Engineer: The target is an OsmC family peroxiredoxin from Brochothrix: MIELLPGKDGLEIALPEGKMVLKRDLGYSPVELTVVAVSACATYVLESILDKQHVTYEILKTTMTYERNEEKRANPIKSIDIIFEIRADESAHAKIQKATRLIAGNCPVIQTLDEDVEVIEEIVFVD

The starting minibinder is: STPAEDEREVLRLMTRGVSLAIMHGYSPEEAAAEVERAARETGNPRVFDAARRDFREFFDLPQ

Backbone model:
Amino acid sequence: MIELLPGKDGLEIALPEGKMVLKRDLGYSPVELTVVAVSACATYVLESILDKQHVTYEILKTTMTYERNEEKRANPIKSIDIIFEIRADESAHAKIQKATRLIAGNCPVIQTLDEDVEVIEEIVFVD
Amino acid sequence: STPAEDEREVLRLMTRGVSLAIMHGYSPEEAAAEVERAARETGNPRVFDAARRDFREFFDLPQ
């Protein structure tokens, strides 16, 4: 069971240690949390694929940005850009790039989104 | 079918095989067999050849 509790500055969700206020600048807003949930799911799917391929890799950081659709009354998320920073041997780069095309179809959070929402996954290889 | 339609079908088949491998307990070899069975059902030899080749290369399986 997951609970949201009213707090002084907004709704709060408990963490194992502490809590998060569900407002921008104090914690993450509902829209920001949606983007984070999509990006975390995508990262875990990518890891599952690469692990099953027996690729040696290290994901150093997942960076995400998003845009809202101002042409709709509720201003829903229009697009999410996900960038994976990955350390891996050059011999694995093509395989890892190909794996990104297989994330969306295997990501339950992405599949839950309206089909009009564009989710783009990109890789930046680091040394 | 067009090359673009063929590529979309291959991606669909690849996605299915990966799902079997990472979510449903299939070995890469078992997933490859299912991909090839489903690809055969399309009736398109270009799609079959591409899906078989690409999936086996993806998991380092013999051709």

Where do they meet?

Analyst: The structures and binding outcomes here are all computed predictions, not measurements. The target offers a helical patch around Ile49, Lys52 and Gln53, another running from Lys95 to Leu102, and a loop with Gly105 and Asn106. The binder meets them mainly through its first and third helices.

Engineer: The starting binder is our working design. In the first round, would you expect aspartate 60 to glutamate to help it engage the target?

Analyst: No, it should hinder engagement. Either acid in this binder loop forms a salt bridge with target Lys95, so the contacts don't explain the loss.

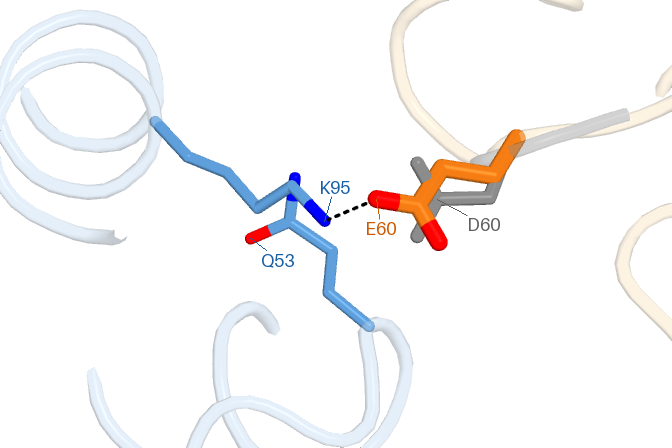
Aspartate 60 to glutamate near target Gln53 and Lys95, with the old side chain gray, the new one orange and target residues blue. The close-ups each come from a single predicted structure, whose polar contacts are dashed; the description keeps to bonds found in a majority of the models.

Engineer: Label tyrosine 26 to lysine, glutamate 57 to proline and phenylalanine 59 to asparagine, together, as gain, loss or neutral.

Analyst: A large predicted loss, with no reliable bound arrangement. The binder's Tyr26 normally makes a backbone hydrogen bond with target Lys52, Glu57 grazes target Lys95, and Phe59 rests against target Lys52 and Gln53. Losing that ring or putting proline in a helix could each be responsible.

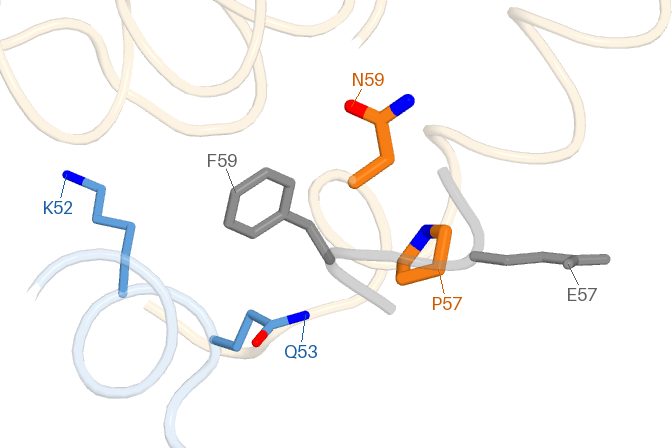
Phenylalanine 59 to asparagine and glutamate 57 to proline, overlaid on the earlier pose near target Lys52 and Gln53.

Engineer: How does aspartate 60 to phenylalanine look for binding?

Analyst: Poor; predicted binding deteriorates. The ring lies against target Val55 and Lys95, while binder Val18 and Glu57 pick up contacts, but the salt bridge is gone. The added packing apparently cannot replace what aspartate provides.

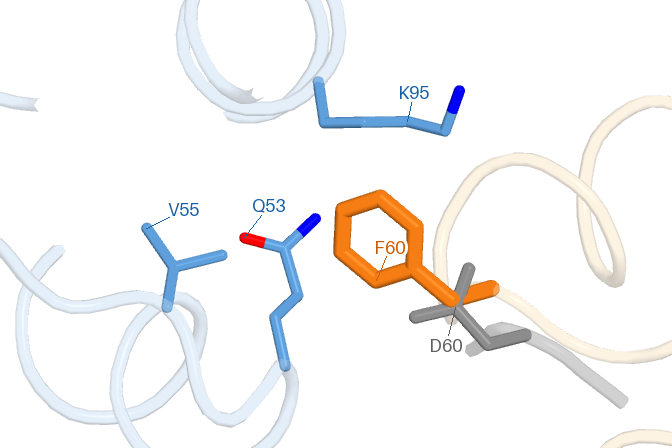
Aspartate 60 to phenylalanine beside target Gln53, Val55 and Lys95.

Engineer: Isoleucine 22 to leucine: good idea or bad idea?

Analyst: Bad idea; modelled binding drops. From the binder's first helix, Ile22 touches target Ser48, Ile49, Lys52 and Asn106. Leucine misses Asn106, and binder Ala21 and Tyr26 each lose a contact with Lys52. The two side chains are the same size, so shape probably matters here.

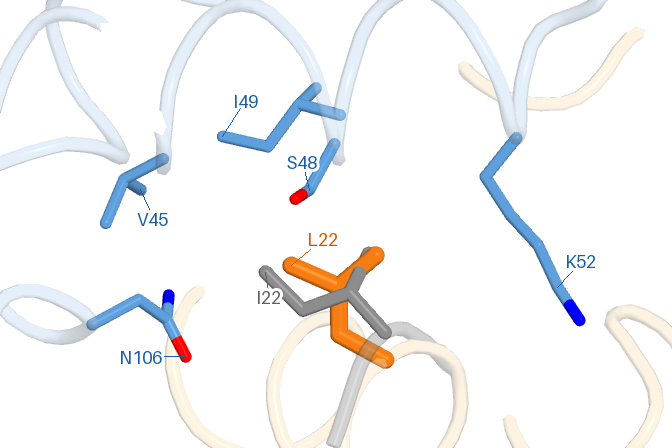
Isoleucine 22 to leucine among target Ser48, Ile49, Lys52 and Asn106.

Engineer: How does a variant with glutamate 57 to aspartate, phenylalanine 58 to alanine and phenylalanine 59 to tyrosine stack up against the working design?

Analyst: Behind it, in the predictions. On the binder's third helix, Asp57 and Tyr59 keep their predecessors' contacts. Phe58 covers target Ile49, Gln53, Lys98, Ala99 and Leu102, whereas alanine makes only a backbone hydrogen bond with target Lys95. That lost packing is the likeliest cause, though it isn't isolated.

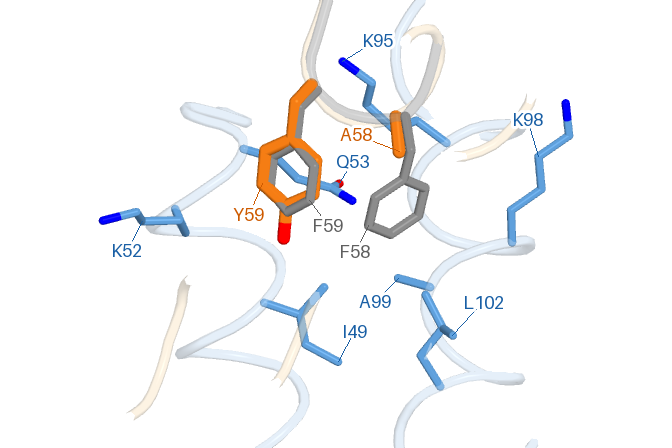
Phenylalanine 58 to alanine and phenylalanine 59 to tyrosine near target Ile49, Lys52, Gln53, Lys98 and Leu102.

Engineer: Claim: with threonine 15 to tyrosine and isoleucine 22 to serine, binding stays about equal. True or false?

Analyst: False; it is predicted to be far worse, and no placement is convincing. A bulky ring replaces binder Thr15 against target Gly105, and a small polar group replaces Ile22 against target Ile49. Crowding at one spot or a gap at the other could explain it.

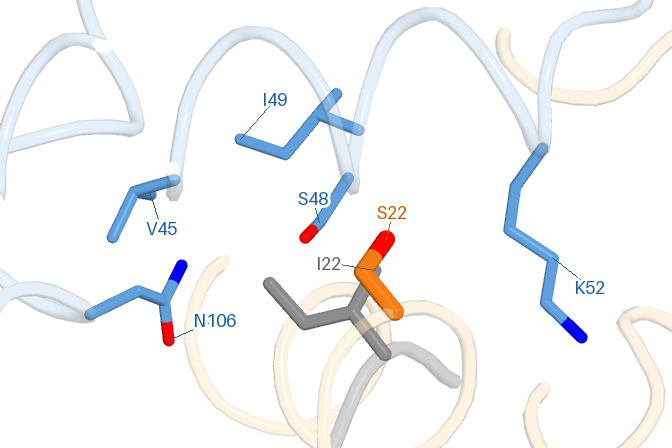
Isoleucine 22 to serine near target Ser48, Ile49, Lys52 and Asn106.

Engineer: Would you expect methionine 23 to proline, glutamate 57 to alanine and aspartate 60 to leucine to help?

Analyst: No, they should hinder engagement severely, and the binder's position becomes uncertain. Its Met23 ordinarily touches target Asn106, and proline may distort that helix. The other changes remove two acids near target Lys95, including its salt bridge partner.

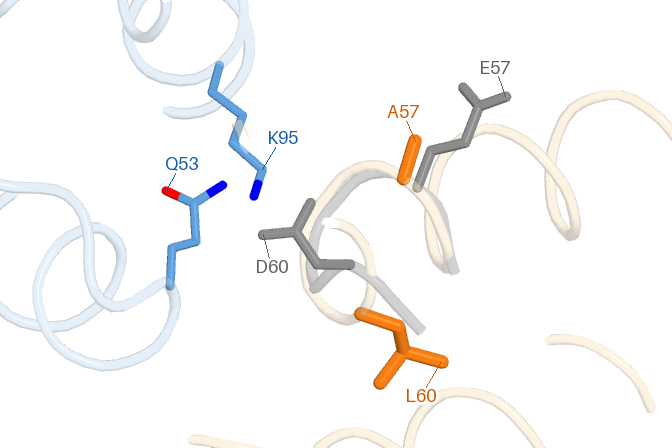
Aspartate 60 to leucine and glutamate 57 to alanine near target Gln53 and Lys95.

Engineer: Is serine 19 to isoleucine a gain, a loss or neutral?

Analyst: A large predicted loss. Ser19, in the binder's first helix, makes a backbone hydrogen bond with target Asn106, and with isoleucine no dependable complex emerges. I infer that this close, polar spot cannot accommodate a larger, branched hydrophobic group.

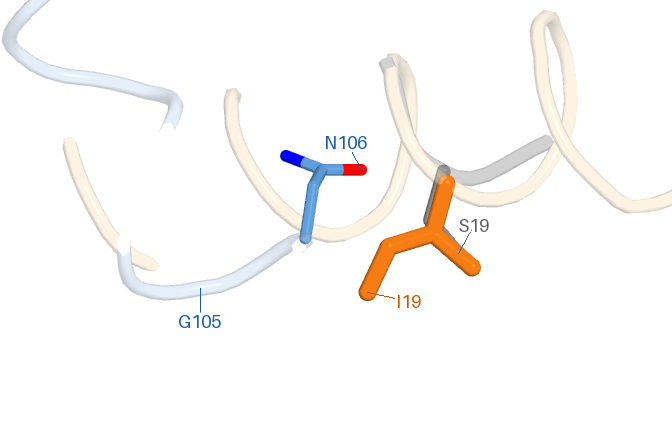
Serine 19 to isoleucine beside target Gly105 and Asn106.

Engineer: How do threonine 15 to isoleucine and methionine 23 to histidine look?

Analyst: Promising: predicted binding improves, and this becomes the working design. Binder Ile15 keeps the contact with target Gly105 and adds a backbone hydrogen bond with Asn106. Binder His23 trades methionine's packing for a hydrogen bond to that asparagine's backbone. Polar contacts seem to suit this loop, but neither change can take sole credit.

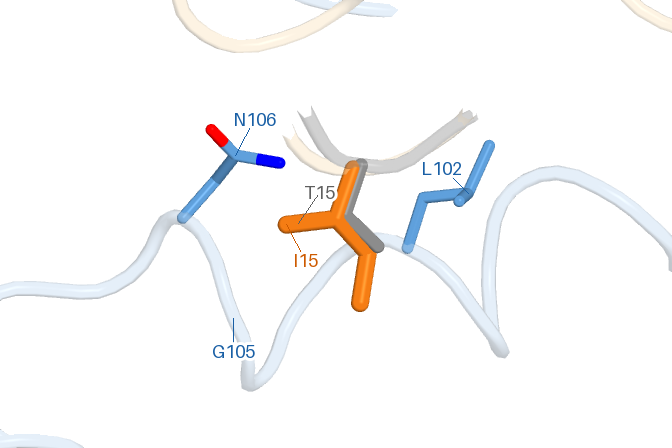
Threonine 15 to isoleucine near target Leu102, Gly105 and Asn106.

Engineer: Histidine 23 to phenylalanine, proline 28 to alanine and phenylalanine 58 to tryptophan: good idea or bad?

Analyst: Bad idea; expected binding falls sharply, with no trustworthy pose. Phenylalanine cannot make histidine's hydrogen bond to target Asn106, alanine replaces a second-helix proline touching target Lys52, and tryptophan may crowd the patch around target Leu102. Their effects can't be separated.

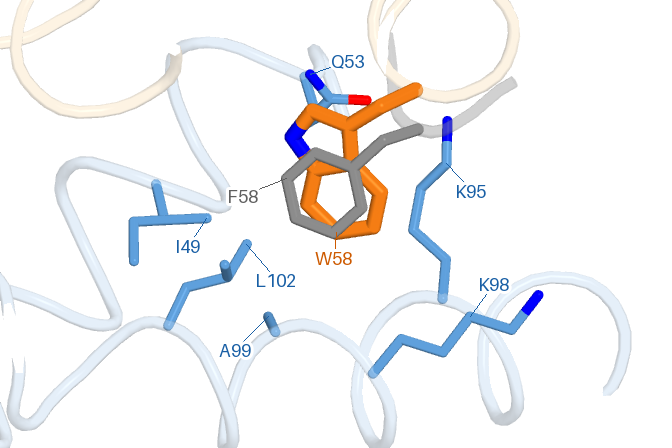
Phenylalanine 58 to tryptophan among target Ile49, Gln53, Lys98, Ala99 and Leu102.

Engineer: How does leucine 11 to aspartate stack up?

Analyst: Roughly level in the predictions, so the working design stays. Binder Leu11 only brushes target Arg101 and Leu102, and aspartate makes no lasting contact, even with that arginine nearby. This end of the interface seems to contribute little.

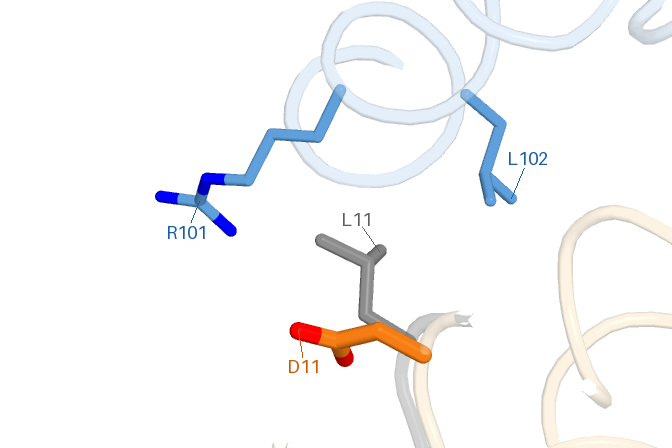
Leucine 11 to aspartate near target Arg101 and Leu102.

Engineer: Claim: phenylalanine 59 to leucine leaves binding about the same. True or false?

Analyst: False; modelled binding is far worse. Binder Phe59 spans target Lys52 and Gln53, but leucine reaches only Lys52. Binder Ala21 and Tyr26 also lose their backbone hydrogen bonds with that lysine. The broad ring may hold Lys52 in place for them.

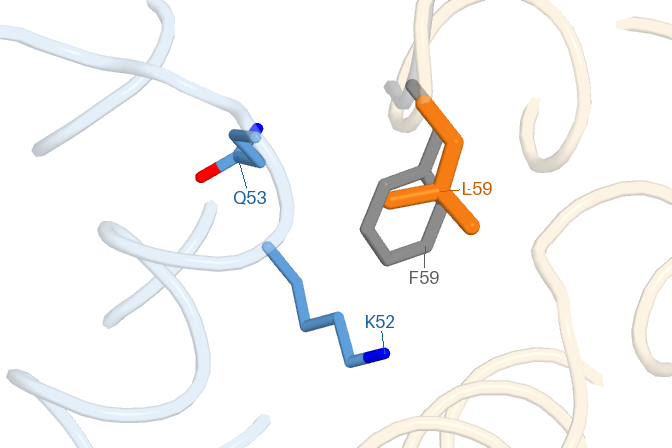
Phenylalanine 59 to leucine beside target Lys52 and Gln53.

Engineer: Would you expect phenylalanine 58 to leucine to help?

Analyst: Yes, it should help, and it is carried forward. Binder Leu58 covers less of the target but retains packing with Lys98 and Leu102 and the backbone hydrogen bond with Gln53. Meanwhile, binder Glu57 gains a salt bridge with Lys98, Val18 reaches Leu102, and Asp60 presses against Lys95. A medium-sized hydrophobic group may let its neighbours settle closer.

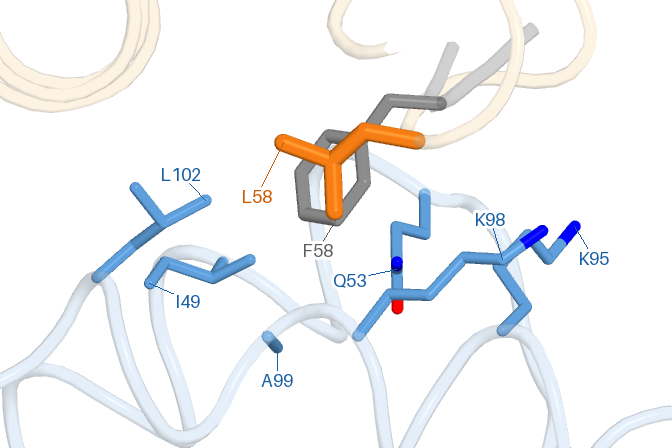
Phenylalanine 58 to leucine among target Ile49, Gln53, Lys95, Lys98 and Leu102.

Engineer: Label isoleucine 15 to valine, tyrosine 26 to threonine and leucine 58 to isoleucine: gain, loss or neutral?

Analyst: A large predicted loss. Binder Val15 and Ile58 keep the existing contacts, but Thr26 lacks tyrosine's backbone hydrogen bond with target Lys52. Despite some new packing elsewhere, binder Pro28 lets go of Lys52, Phe59 leaves target Gln53, and Asp60 stops packing against target Lys95. A disturbed grip around Lys52 is one plausible cause.

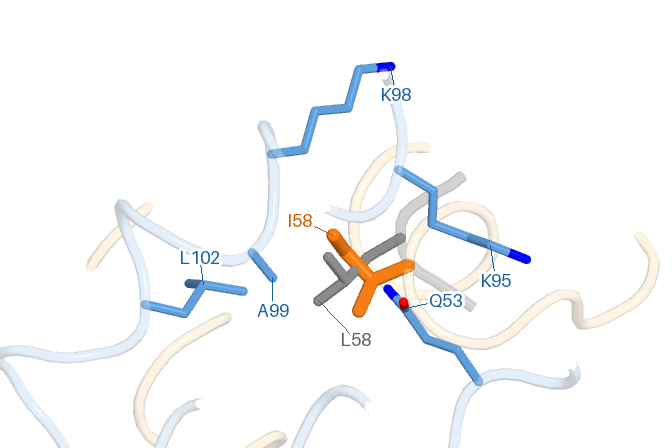
Leucine 58 to isoleucine near target Gln53, Lys98 and Leu102.

Engineer: How does isoleucine 22 to arginine look?

Analyst: Very poor; predicted binding deteriorates so much that no credible pose remains. Binder Ile22 now nestles against target Ser48, Ile49 and Asn106. A long, charged side chain probably suits neither that close fit nor the positive charge of nearby target Lys52.

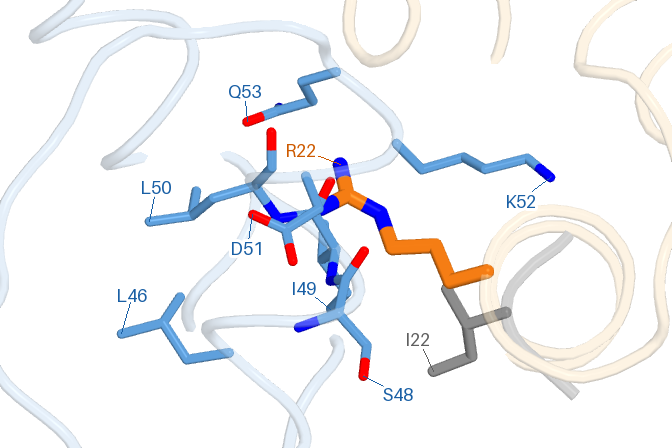
Isoleucine 22 to arginine, overlaid on the earlier pose near target Ser48, Ile49 and Lys52.

Engineer: Isoleucine 15 to methionine with leucine 58 to isoleucine: good idea or bad?

Analyst: Bad idea; computed binding drops steeply. Both binder positions keep their contacts, and Met15 adds target Leu102. However, binder Ala21 and Tyr26 lose their hydrogen bonds with target Lys52, and Phe59 shifts from target Gln53 to Ile49. Both variants containing Ile58 show that shift, so its branching near the backbone may be responsible, though it never appears alone.

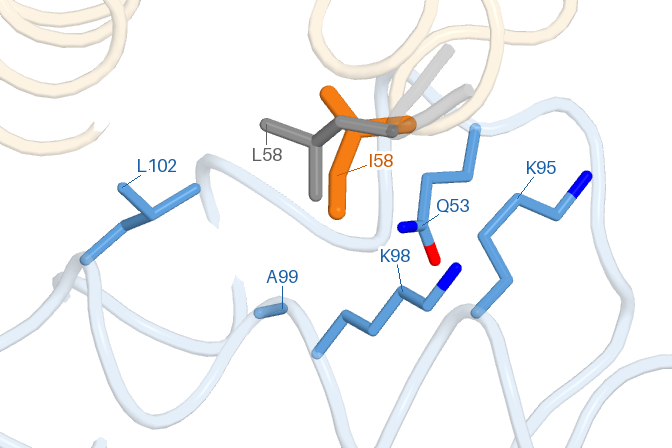
Leucine 58 to isoleucine among target Gln53, Lys95, Lys98, Ala99 and Leu102.

Engineer: How do isoleucine 15 to threonine, arginine 16 to phenylalanine and histidine 24 to arginine stack up?

Analyst: Ahead in the predictions, so all three enter the working design. The binder's restored Thr15 meets target Gly105 and Asn106 just as isoleucine does. Positions 16, in the first helix, and 24, in the following loop, make no sustained target contact before or after. The contacts leave this gain unexplained.

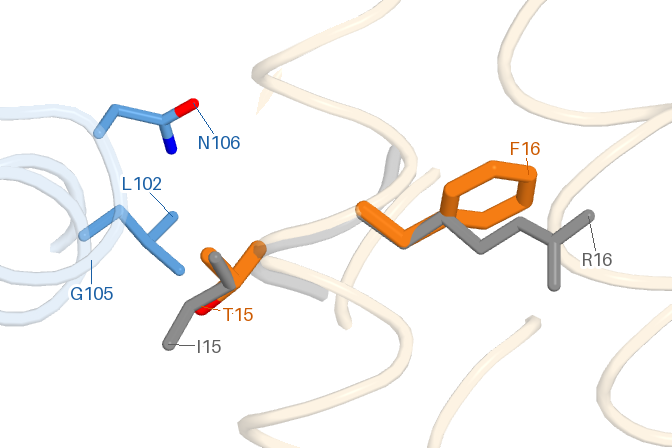
Isoleucine 15 to threonine and arginine 16 to phenylalanine near target Leu102, Gly105 and Asn106.

Engineer: Claim: leucine 11 to alanine, isoleucine 22 to valine and glutamate 57 to isoleucine leave binding about equal. True or false?

Analyst: False; predicted binding is far worse. Binder Ala11 loses leucine's contact with target Arg101, Val22 falls short of target Asn106, and Ile57 swaps the salt bridge with target Lys98 for packing. Binder Asp54 also loses its salt bridge with Arg101. New contacts from binder His23 and Phe59 apparently don't compensate.

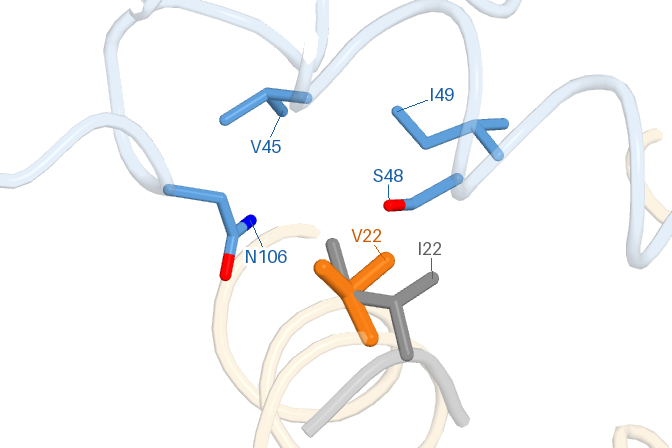
Isoleucine 22 to valine near target Val45, Ser48, Ile49 and Asn106.

Engineer: Would you expect methionine 14 to arginine, valine 18 to phenylalanine and aspartate 60 to glutamate to help?

Analyst: No, they should hinder engagement greatly, leaving no well-defined complex. Binder Met14 rests on target Leu102, and Val18 fits among target Ile49, Leu102 and Asn106. Adding charge and bulk there could disrupt the packing, and glutamate opposite target Lys95 is already unfavorable alone.

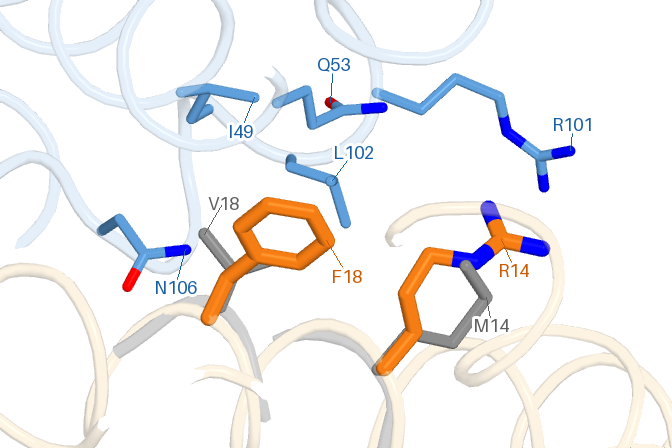
Valine 18 to phenylalanine and methionine 14 to arginine near target Ile49, Arg101, Leu102 and Asn106.

Engineer: Which design comes out best overall?

Analyst: The one from round 17, with a confidently modelled interface and far better predicted binding than the start. It carries arginine 16 to phenylalanine, methionine 23 to histidine, histidine 24 to arginine and phenylalanine 58 to leucine.

Its sequence is: STPAEDEREVLRLMTFGVSLAIHRGYSPEEAAAEVERAARETGNPRVFDAARRDFRELFDLPQ

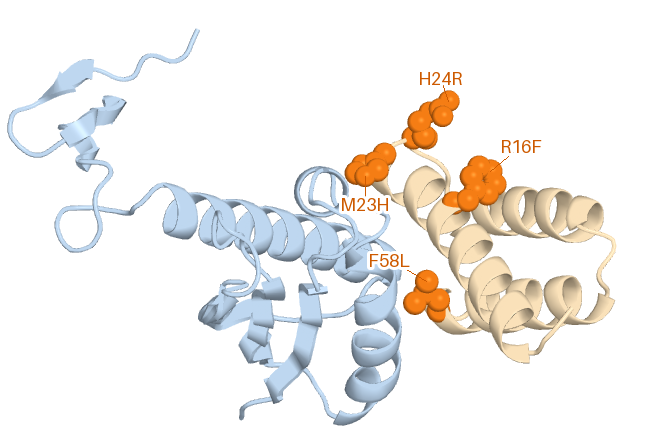
The final complex, with the target pale blue, the binder pale orange and side chains that differ from the start as orange spheres.

Engineer: What does this target want from a binder?

Analyst: The predictions favor closely fitted hydrophobic groups over the target's Ile49 and Leu102, supplied by binder Met14, Val18, Ile22 and Leu58. Isoleucine fares best at 22, and leucine beats phenylalanine at 58. Binder Phe59 supplies a ring across target Lys52 and Gln53, while Ala21 and Tyr26 make backbone hydrogen bonds with that lysine.

Against the target's Gly105 and Asn106, they favor a small residue at binder position 19, with threonine or isoleucine at 15. Acids complete the interface: binder Asp54, Glu57 and Asp60 pair with target Arg101, Lys98 and Lys95, respectively.

They disfavor bulk at binder position 19, leucine or arginine at 22, leucine at 59, and glutamate or phenylalanine at 60. Helical prolines at 23 and 57, and isoleucine at 58, are also suspect, though they appear only alongside other changes.